# Mutating a nanobody against the NADH-FMN oxidoreductase RutF

Target, from Streptomyces: MAKAGPSMKQSAIPPDPTRMRQVCGLFTTGVTVVTSNGPTCWAGATVNSFTSVSLTPPRVLFCLRHDSSLLSAVRHSGSFAVSILSRGQGDIARHFAAPGRVDFTRVSCRPGTGGAPLVDGALGFLECAVTDEVSGGDHQIVMGAVTGLGTEDKLAPLAFYRGALTELAAES

Starting nanobody (VHH): DVQLVESGGGLVQPGGSLRLSCAASESIDSSARMAWYRQGPGEQRELVAVILAGGNTYYADSVKGRFTISRDNAKNMVYLLMSNLRPEDTAVYYCNRNVRGPWGQGTQVTVSS

The two are predicted to dock like this:
Amino acid sequence: MAKAGPSMKQSAIPPDPTRMRQVCGLFTTGVTVVTSNGPTCWAGATVNSFTSVSLTPPRVLFCLRHDSSLLSAVRHSGSFAVSILSRGQGDIARHFAAPGRVDFTRVSCRPGTGGAPLVDGALGFLECAVTDEVSGGDHQIVMGAVTGLGTEDKLAPLAFYRGALTELAAES
Amino acid sequence: DVQLVESGGGLVQPGGSLRLSCAASESIDSSARMAWYRQGPGEQRELVAVILAGGNTYYADSVKGRFTISRDNAKNMVYLLMSNLRPEDTAVYYCNRNVRGPWGQGTQVTVSS
Repeated sequence: MAKAGPSMKQSAIPPDPTRMRQVCGLFTTGVTVVTSNGPTCWAGATVNSFTSVSLTPPRVLFCLRHDSSLLSAVRHSGSFAVSILSRGQGDIARHFAAPGRVDFTRVSCRPGTGGAPLVDGALGFLECAVTDEVSGGDHQIVMGAVTGLGTEDKLAPLAFYRGALTELAAES
Repeated sequence: DVQLVESGGGLVQPGGSLRLSCAASESIDSSARMAWYRQGPGEQRELVAVILAGGNTYYADSVKGRFTISRDNAKNMVYLLMSNLRPEDTAVYYCNRNVRGPWGQGTQVTVSS
């Protein structure tokens, strides 16, 4: 007797990584740029794995590849900032997703009170102190305590769906 | 807000060992990441070792296998056990939660034959 739920297809075990990316891509997210102070310069990366973990105490997480230059910066400084990107910031998202060292002279940023740069024009930001890291396989989970935050009113979010930058539908 | 005071440095021969201590003026939040940094003559301050809230540790490649960071939250202490010391380890050693705070005086380690 079949035990699979109706209308669902089951992948082979272990799942193909391409298939996993396709399925996970159905879960629409916002887009962030995570930044930190490296030993010689700022570092940053586009991240859509940002998650609010706890309100009391205030905790967030995000995930980075083990070879990320941002991870090295985070380990060096013990701090990071999260800029939640707005609809018009697709070019910034692509800039911080590109391979290699990020050129901060091409992006309008301001230093946060924690020293990590905040991206101008973002919907909001969080400034964080690192608390922990957990290995998640090919990525490292970074956890932080929120030490500062803020928002910008009247901006719509940048979204990520099926591996592509997109926007939320306009209100009707 | 928390003052961190480093101690335990000194003059040691190559191959020797030292244990550095970092005393906090008040209870360290058990979720706080702690680290040791060092600054050699004419050099920039560099990260040496990190201990995370869950107990995982990370080390600079130059000290991996020779140095051990540990913490005792009940005593408000962080330690750096340094073994098989080399002249290149000569520096002022600092502990801190992150790079943003005011830095203490540090503790001098000198490795010389």

The site on RutF combined a helical stretch (Arg75, His76, Ser77), the adjoining Gly78 and a strand running from Val130 to Glu133. The nanobody's CDR1 and CDR3 met the helical stretch, while CDR2 lay along the strand. Numbering is sequential along each chain, with no antibody scheme.

All structures and binding effects here were computed, not measured. Each design was built on the best one so far, called the reference, and compared with it.

## Design 1: D29S, R33Q, N98G

In the binder, Asp29 had no steady contact and Asn98 rested on target Gly78. Binder Arg33 hydrogen-bonded to the backbone of target Arg75 and His76 and packed against Gly78 and Val130. Together, the mutations were predicted to weaken binding greatly. No reliable pose emerged, and no single mutation could be blamed.

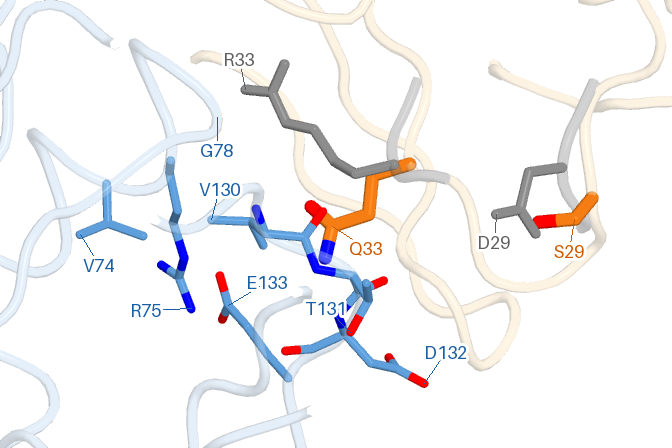
R33Q and D29S overlaid on the earlier pose near target Arg75, Gly78 and Val130, with old side chains gray, new ones orange and target residues blue. Only one of the repeated predictions is pictured each time, with dashes for its possible hydrogen bonds; the discussion ignores those that don't recur across predictions.

## Design 2: V50G, L52F, Y58N

Binder Val50 grazed target Arg75, and Leu52 lay against target Asp132 and Glu133. Binder Tyr58 packed on target Arg75 and Glu133 and hydrogen-bonded to Glu133 and Gln140. Against the reference, this design likely lost on binding. Phe52 covered more of the strand, but Gly50 had no steady contact and Asn58 only brushed the target. Lost packing around Arg75 may have outweighed any gain.

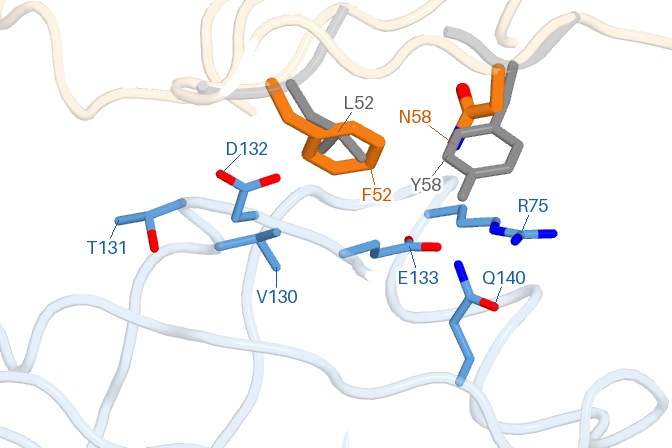
L52F and Y58N beside target Arg75, Val130 to Glu133, and Gln140.

## Design 3: S31T, R33S, A53S

Besides Arg33, this replaced binder Ser31, which hydrogen-bonded to target Arg59, and Ala53, which bonded backbone to backbone with target Thr131 and touched Asp132. Predicted affinity fell sharply. The model found no convincing pose, perhaps because serine could not match arginine's reach.

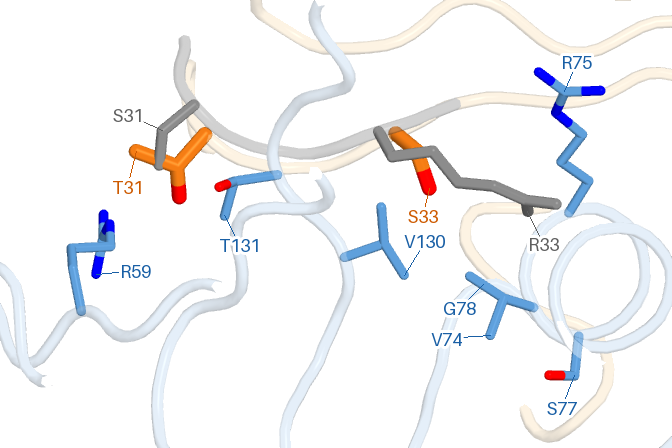
R33S and S31T near target Arg59, Arg75 and Gly78.

## Design 4: R33L, A53V, R100Q

Here the binder gave up Arg33 at the helix, Ala53 at the strand and Arg100, which leaned on target Gly114. Modelled binding deteriorated severely. Again there was no trustworthy pose. Leucine's side chain cannot donate hydrogen bonds, though the other mutations may also have contributed.

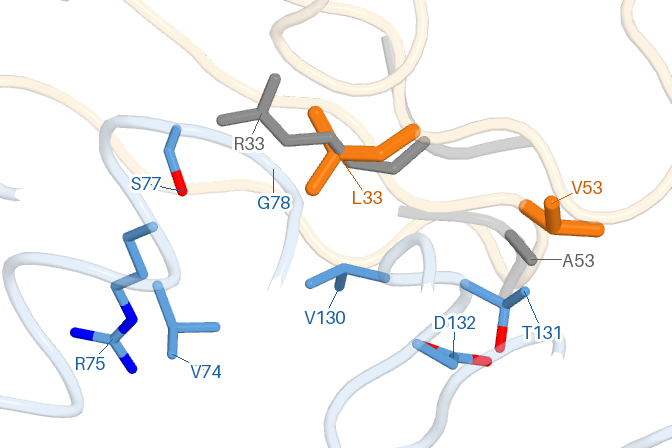
R33L and A53V overlaid on the earlier pose near target Arg75, Thr131 and Asp132.

## Design 5: R33W

This changed only binder Arg33, which bridged the target's helix and Val130. The prediction was a far worse binder. One mutation was enough to leave the pose uncertain. Arginine's long, flexible, charged side chain probably suited the backbone carbonyls near the helix end in a way that tryptophan, glutamine, serine and leucine did not.

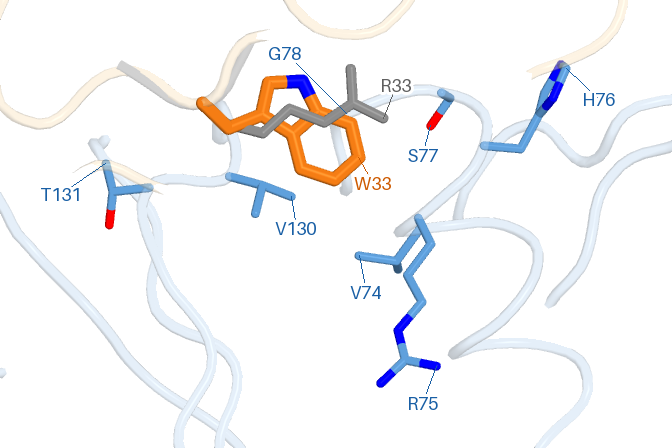
R33W overlaid on the earlier pose beside target Arg75, His76, Gly78 and Val130.

## Design 6: S31L, V50S, N56S

Binder Ser31 had bonded to target Arg59, while Val50 and Asn56 had lightly touched target Arg75 and Glu133, respectively. With these mutations, the target was predicted to be engaged worse than by the reference. Leu31 and Ser50 made no steady contact, and Ser56 still grazed Glu133. Binder Arg33 and Tyr58 also lost their bonds to target His76 and Gln140, so the cost may have been spread around.

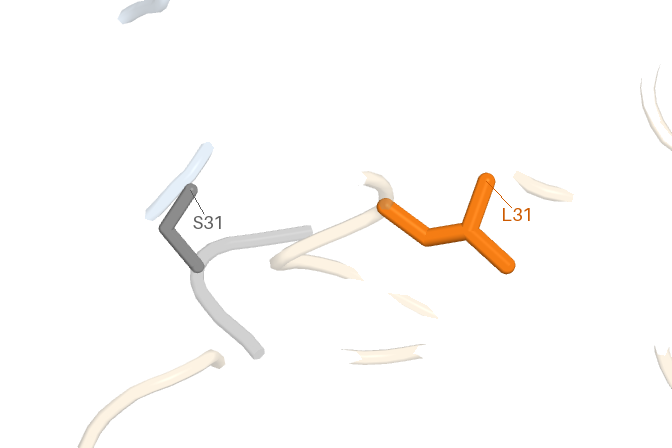
S31L, with the old binder overlaid on the new pose and no target residue close enough to draw.

## Design 7: L52Q, G54Q, Y58F

Binder Leu52 had packed on target Asp132 and Glu133, Gly54 had made a backbone bond to Asp132, and Tyr58 had engaged target Arg75, Glu133 and Gln140. This set was predicted to weaken binding. Gln52 added a hydrogen bond to Glu133 and Gln54 kept the backbone bond, but Phe58, lacking the hydroxyl, retained only Arg75. The new polar contacts apparently did not cover the losses, which included some of binder Arg33's contacts.

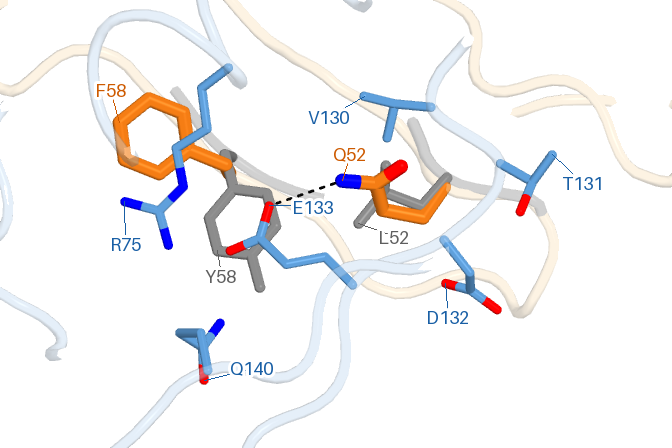
L52Q and Y58F with target Arg75, Asp132, Glu133 and Gln140.

## Design 8: V99T

Binder Val99 sat against target His76 and Ser77, with a backbone-to-backbone bond to Ser77. Threonine likely won on binding, and this became the reference. Thr99 kept those contacts, binder Arg100 gained a bond to the target's Thr113 backbone, and Arg33 lost its bond to His76. Threonine keeps valine's branched shape, and its hydroxyl may have suited these polar neighbours.

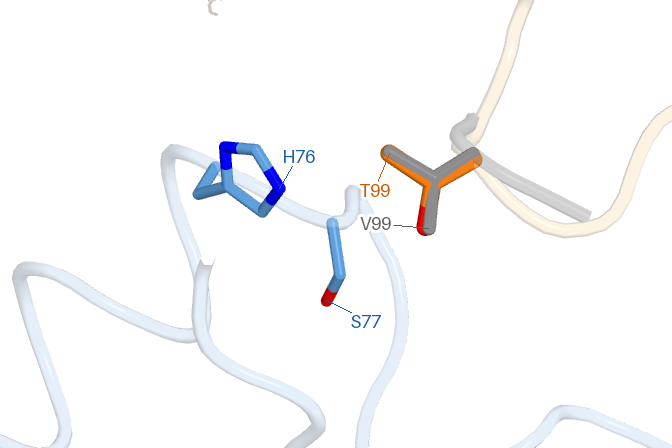
V99T against target His76 and Ser77.

## Design 9: N98S

Binder Asn98 had rested on target Gly78. With serine there, predicted affinity was preserved, and the reference stayed. Ser98 made the same contact, suggesting that the amide was dispensable in this background.

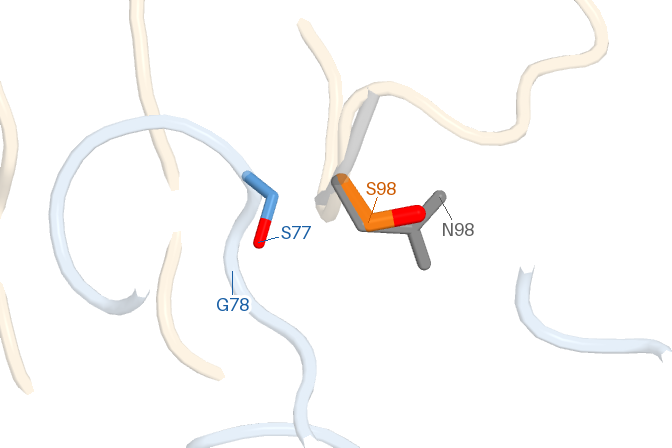
N98S next to target Ser77 and Gly78.

## Design 10: S31V, L52F, T99V

Binder Ser31 had bonded to target Arg59, Leu52 had covered target Asp132 and Glu133, and Thr99, now reverted, had met target His76 and Ser77. Computed binding improved, making this the reference. Val31 lost the Arg59 bond, Val99 kept threonine's contacts, and Phe52 spanned Val130 to Glu133.

The interface also shifted. Binder Ala53 and Gly54 gave up their backbone bonds to the strand, while Ala32 reached target Thr131, Leu47 reached Arg75 and Asn56 bonded to Asp132. The broad ring was a plausible cause, but this design did not isolate it.

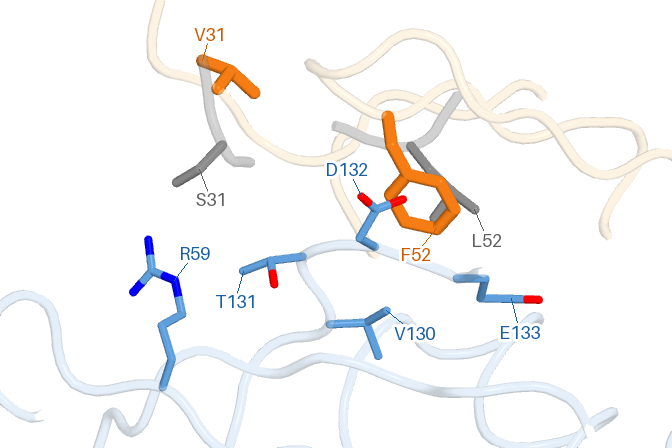
L52F and S31V with target Arg59 and Val130 to Glu133.

## Design 11: V50T, Y58L, V99I

Binder Val50 had brushed target Arg75, Tyr58 had packed on it, and Val99 had held target His76 and Ser77. The result was a much poorer predicted binder. Thr50 had no steady contact, Leu58 still met Arg75, and Ile99 kept its packing but lost the backbone bond to Ser77. That loss may have mattered, along with those of binder Asn56's bond to Asp132 and Arg100's to Thr113.

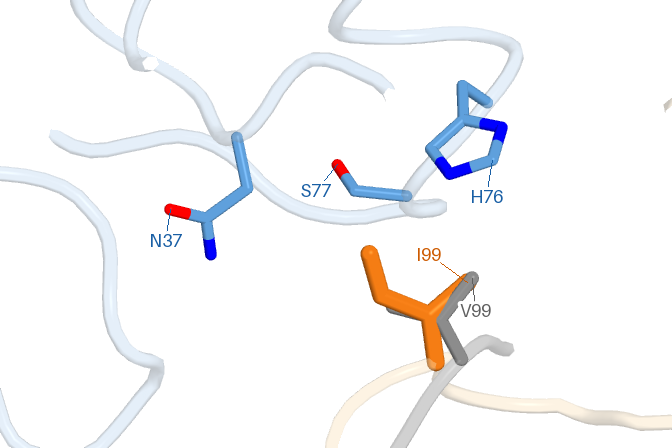
V99I near target Asn37, His76 and Ser77.

## Design 12: F52V

Binder Phe52 had stretched along the target strand from Val130 to Glu133. With valine in place, the target was predicted to be engaged far worse. Val52 reached only Asp132, and binder Ala32 and Asn56 lost their contacts with Thr131 and Asp132. The backbone bonds from binder Ala53 and Gly54 returned without rescuing the design, suggesting that the ring's coverage was worth more here.

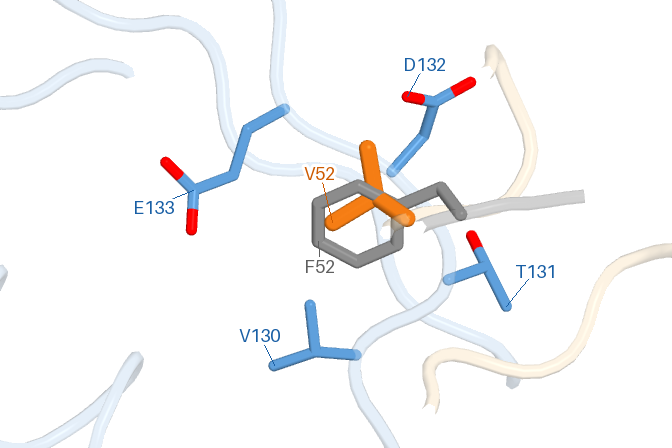
F52V over target Val130 to Glu133.

## Design 13: N98S

In this reference, binder Asn98 only skimmed target Ser77. Serine was now predicted to weaken binding. Ser98 skimmed Ser77 too, so the contacts did not explain the difference from design 9.

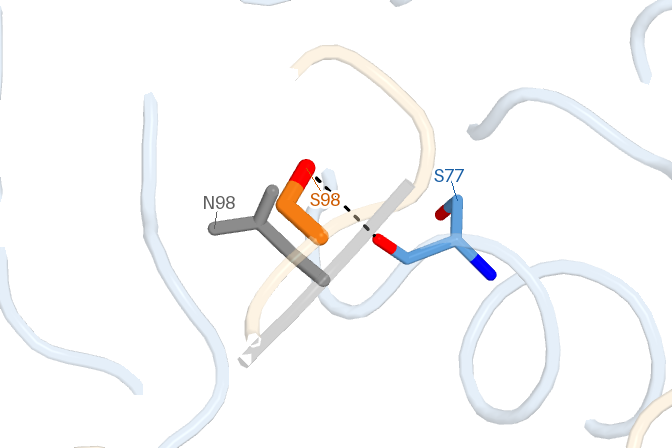
N98S beside target Ser77.

## Design 14: A32L

Binder Ala32 had packed against target Thr131. Leucine likely lost to the reference on binding. It touched the same residue and found no new partner, so the extra bulk may simply have fitted poorly.

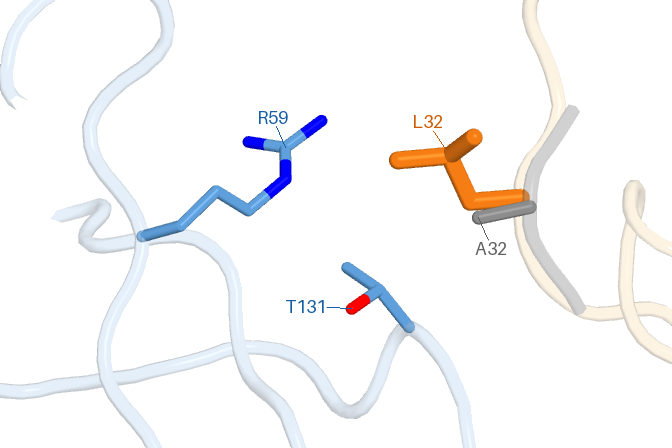
A32L near target Arg59 and Thr131.

## Design 15: N98S, V99T, G101S

Binder Asn98 had grazed target Ser77, Val99 had held target His76 and Ser77, and Gly101 had no steady contact. Predicted affinity climbed, and this became the reference. Ser98 lightly touched Ser77 and Gly78, Thr99 kept valine's contacts, and Ser101 stayed clear of the target. Design 8 made threonine a plausible contributor, but the mutations' shares could not be separated.

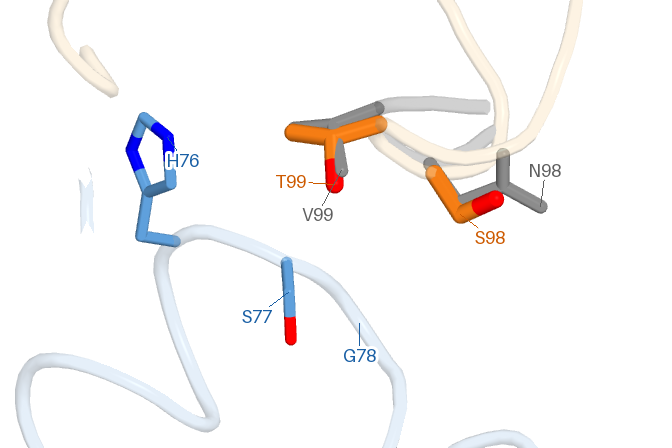
V99T and N98S with target His76, Ser77 and Gly78.

## Design 16: V50I

Binder Val50 had made only glancing contact with target Arg75. Modelled binding with isoleucine remained comparable, so the reference was kept. Ile50 packed more fully on Arg75, but that extra contact apparently added little.

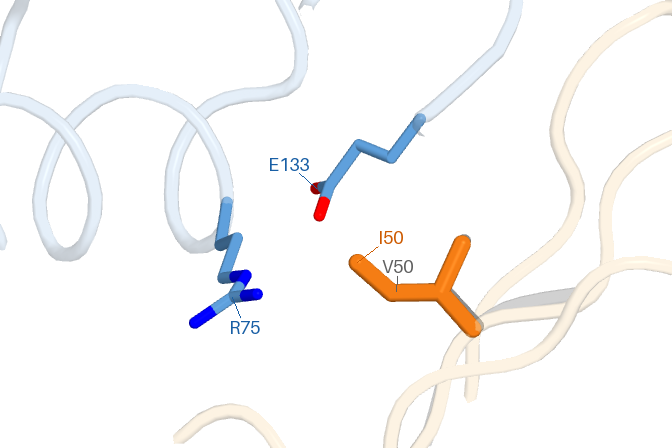
V50I near target Arg75 and Glu133.

## Design 17: F52N, T99L, R100K

Binder Phe52 had covered the target strand, Thr99 had met target His76 and Ser77, and Arg100 had leaned on target Gly114. This combination gave a far weaker predicted binder. Leu99 kept threonine's contacts and Lys100 touched Gly114 and Gly115, but Asn52 reached only Asp132. The resemblance to F52V pointed to the missing ring, without clearing the other mutations.

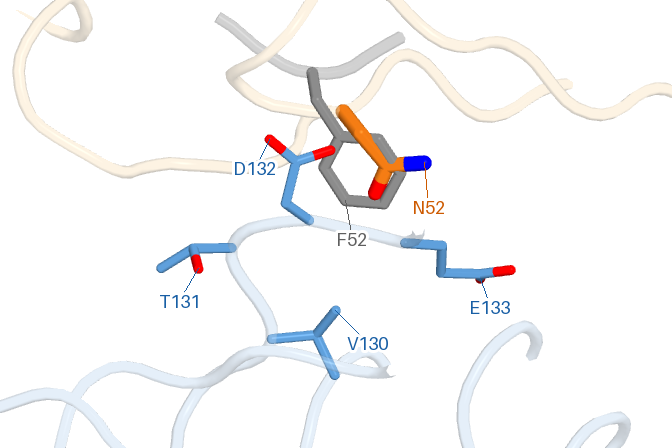
F52N over target Val130 to Glu133.

## The resulting nanobody

Design 15 was the best overall, carrying S31V, L52F, N98S, V99T and G101S. It had a confidently modelled interface and was predicted to bind far better than the start.

Final sequence: DVQLVESGGGLVQPGGSLRLSCAASESIDSVARMAWYRQGPGEQRELVAVIFAGGNTYYADSVKGRFTISRDNAKNMVYLLMSNLRPEDTAVYYCNRSTRSPWGQGTQVTVSS

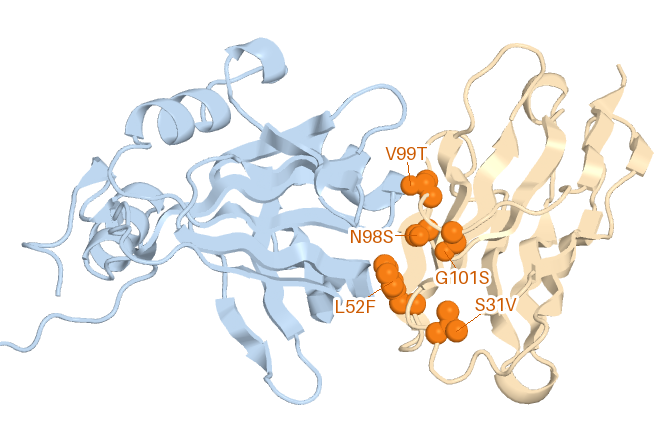
The whole final complex, with the target pale blue, the binder pale orange and side chains that differ from the start as orange spheres.

## What RutF wants from a binder

At the target's helix, the predictions favored binder Arg33 bonding to the Arg75 backbone, and a small branched residue at 99, preferably threonine, paired with Ser77. Binder Tyr37, Leu47 and Tyr58 supported this patch at His76 and Arg75. Along the target's Val130 to Glu133 strand, they favored a broad aromatic ring at binder position 52, with a small Ala32 against Thr131 and Asn56 bonding to Asp132 and Glu133.

The predictions argued against replacing Arg33, shrinking Phe52 or putting leucine at 32. Designs that replaced Tyr58, made position 50 smaller or polar, or enlarged position 99 also fared worse, though always alongside other mutations. Serine at 98 depended on its background, so such mutations are worth rechecking whenever the reference changes.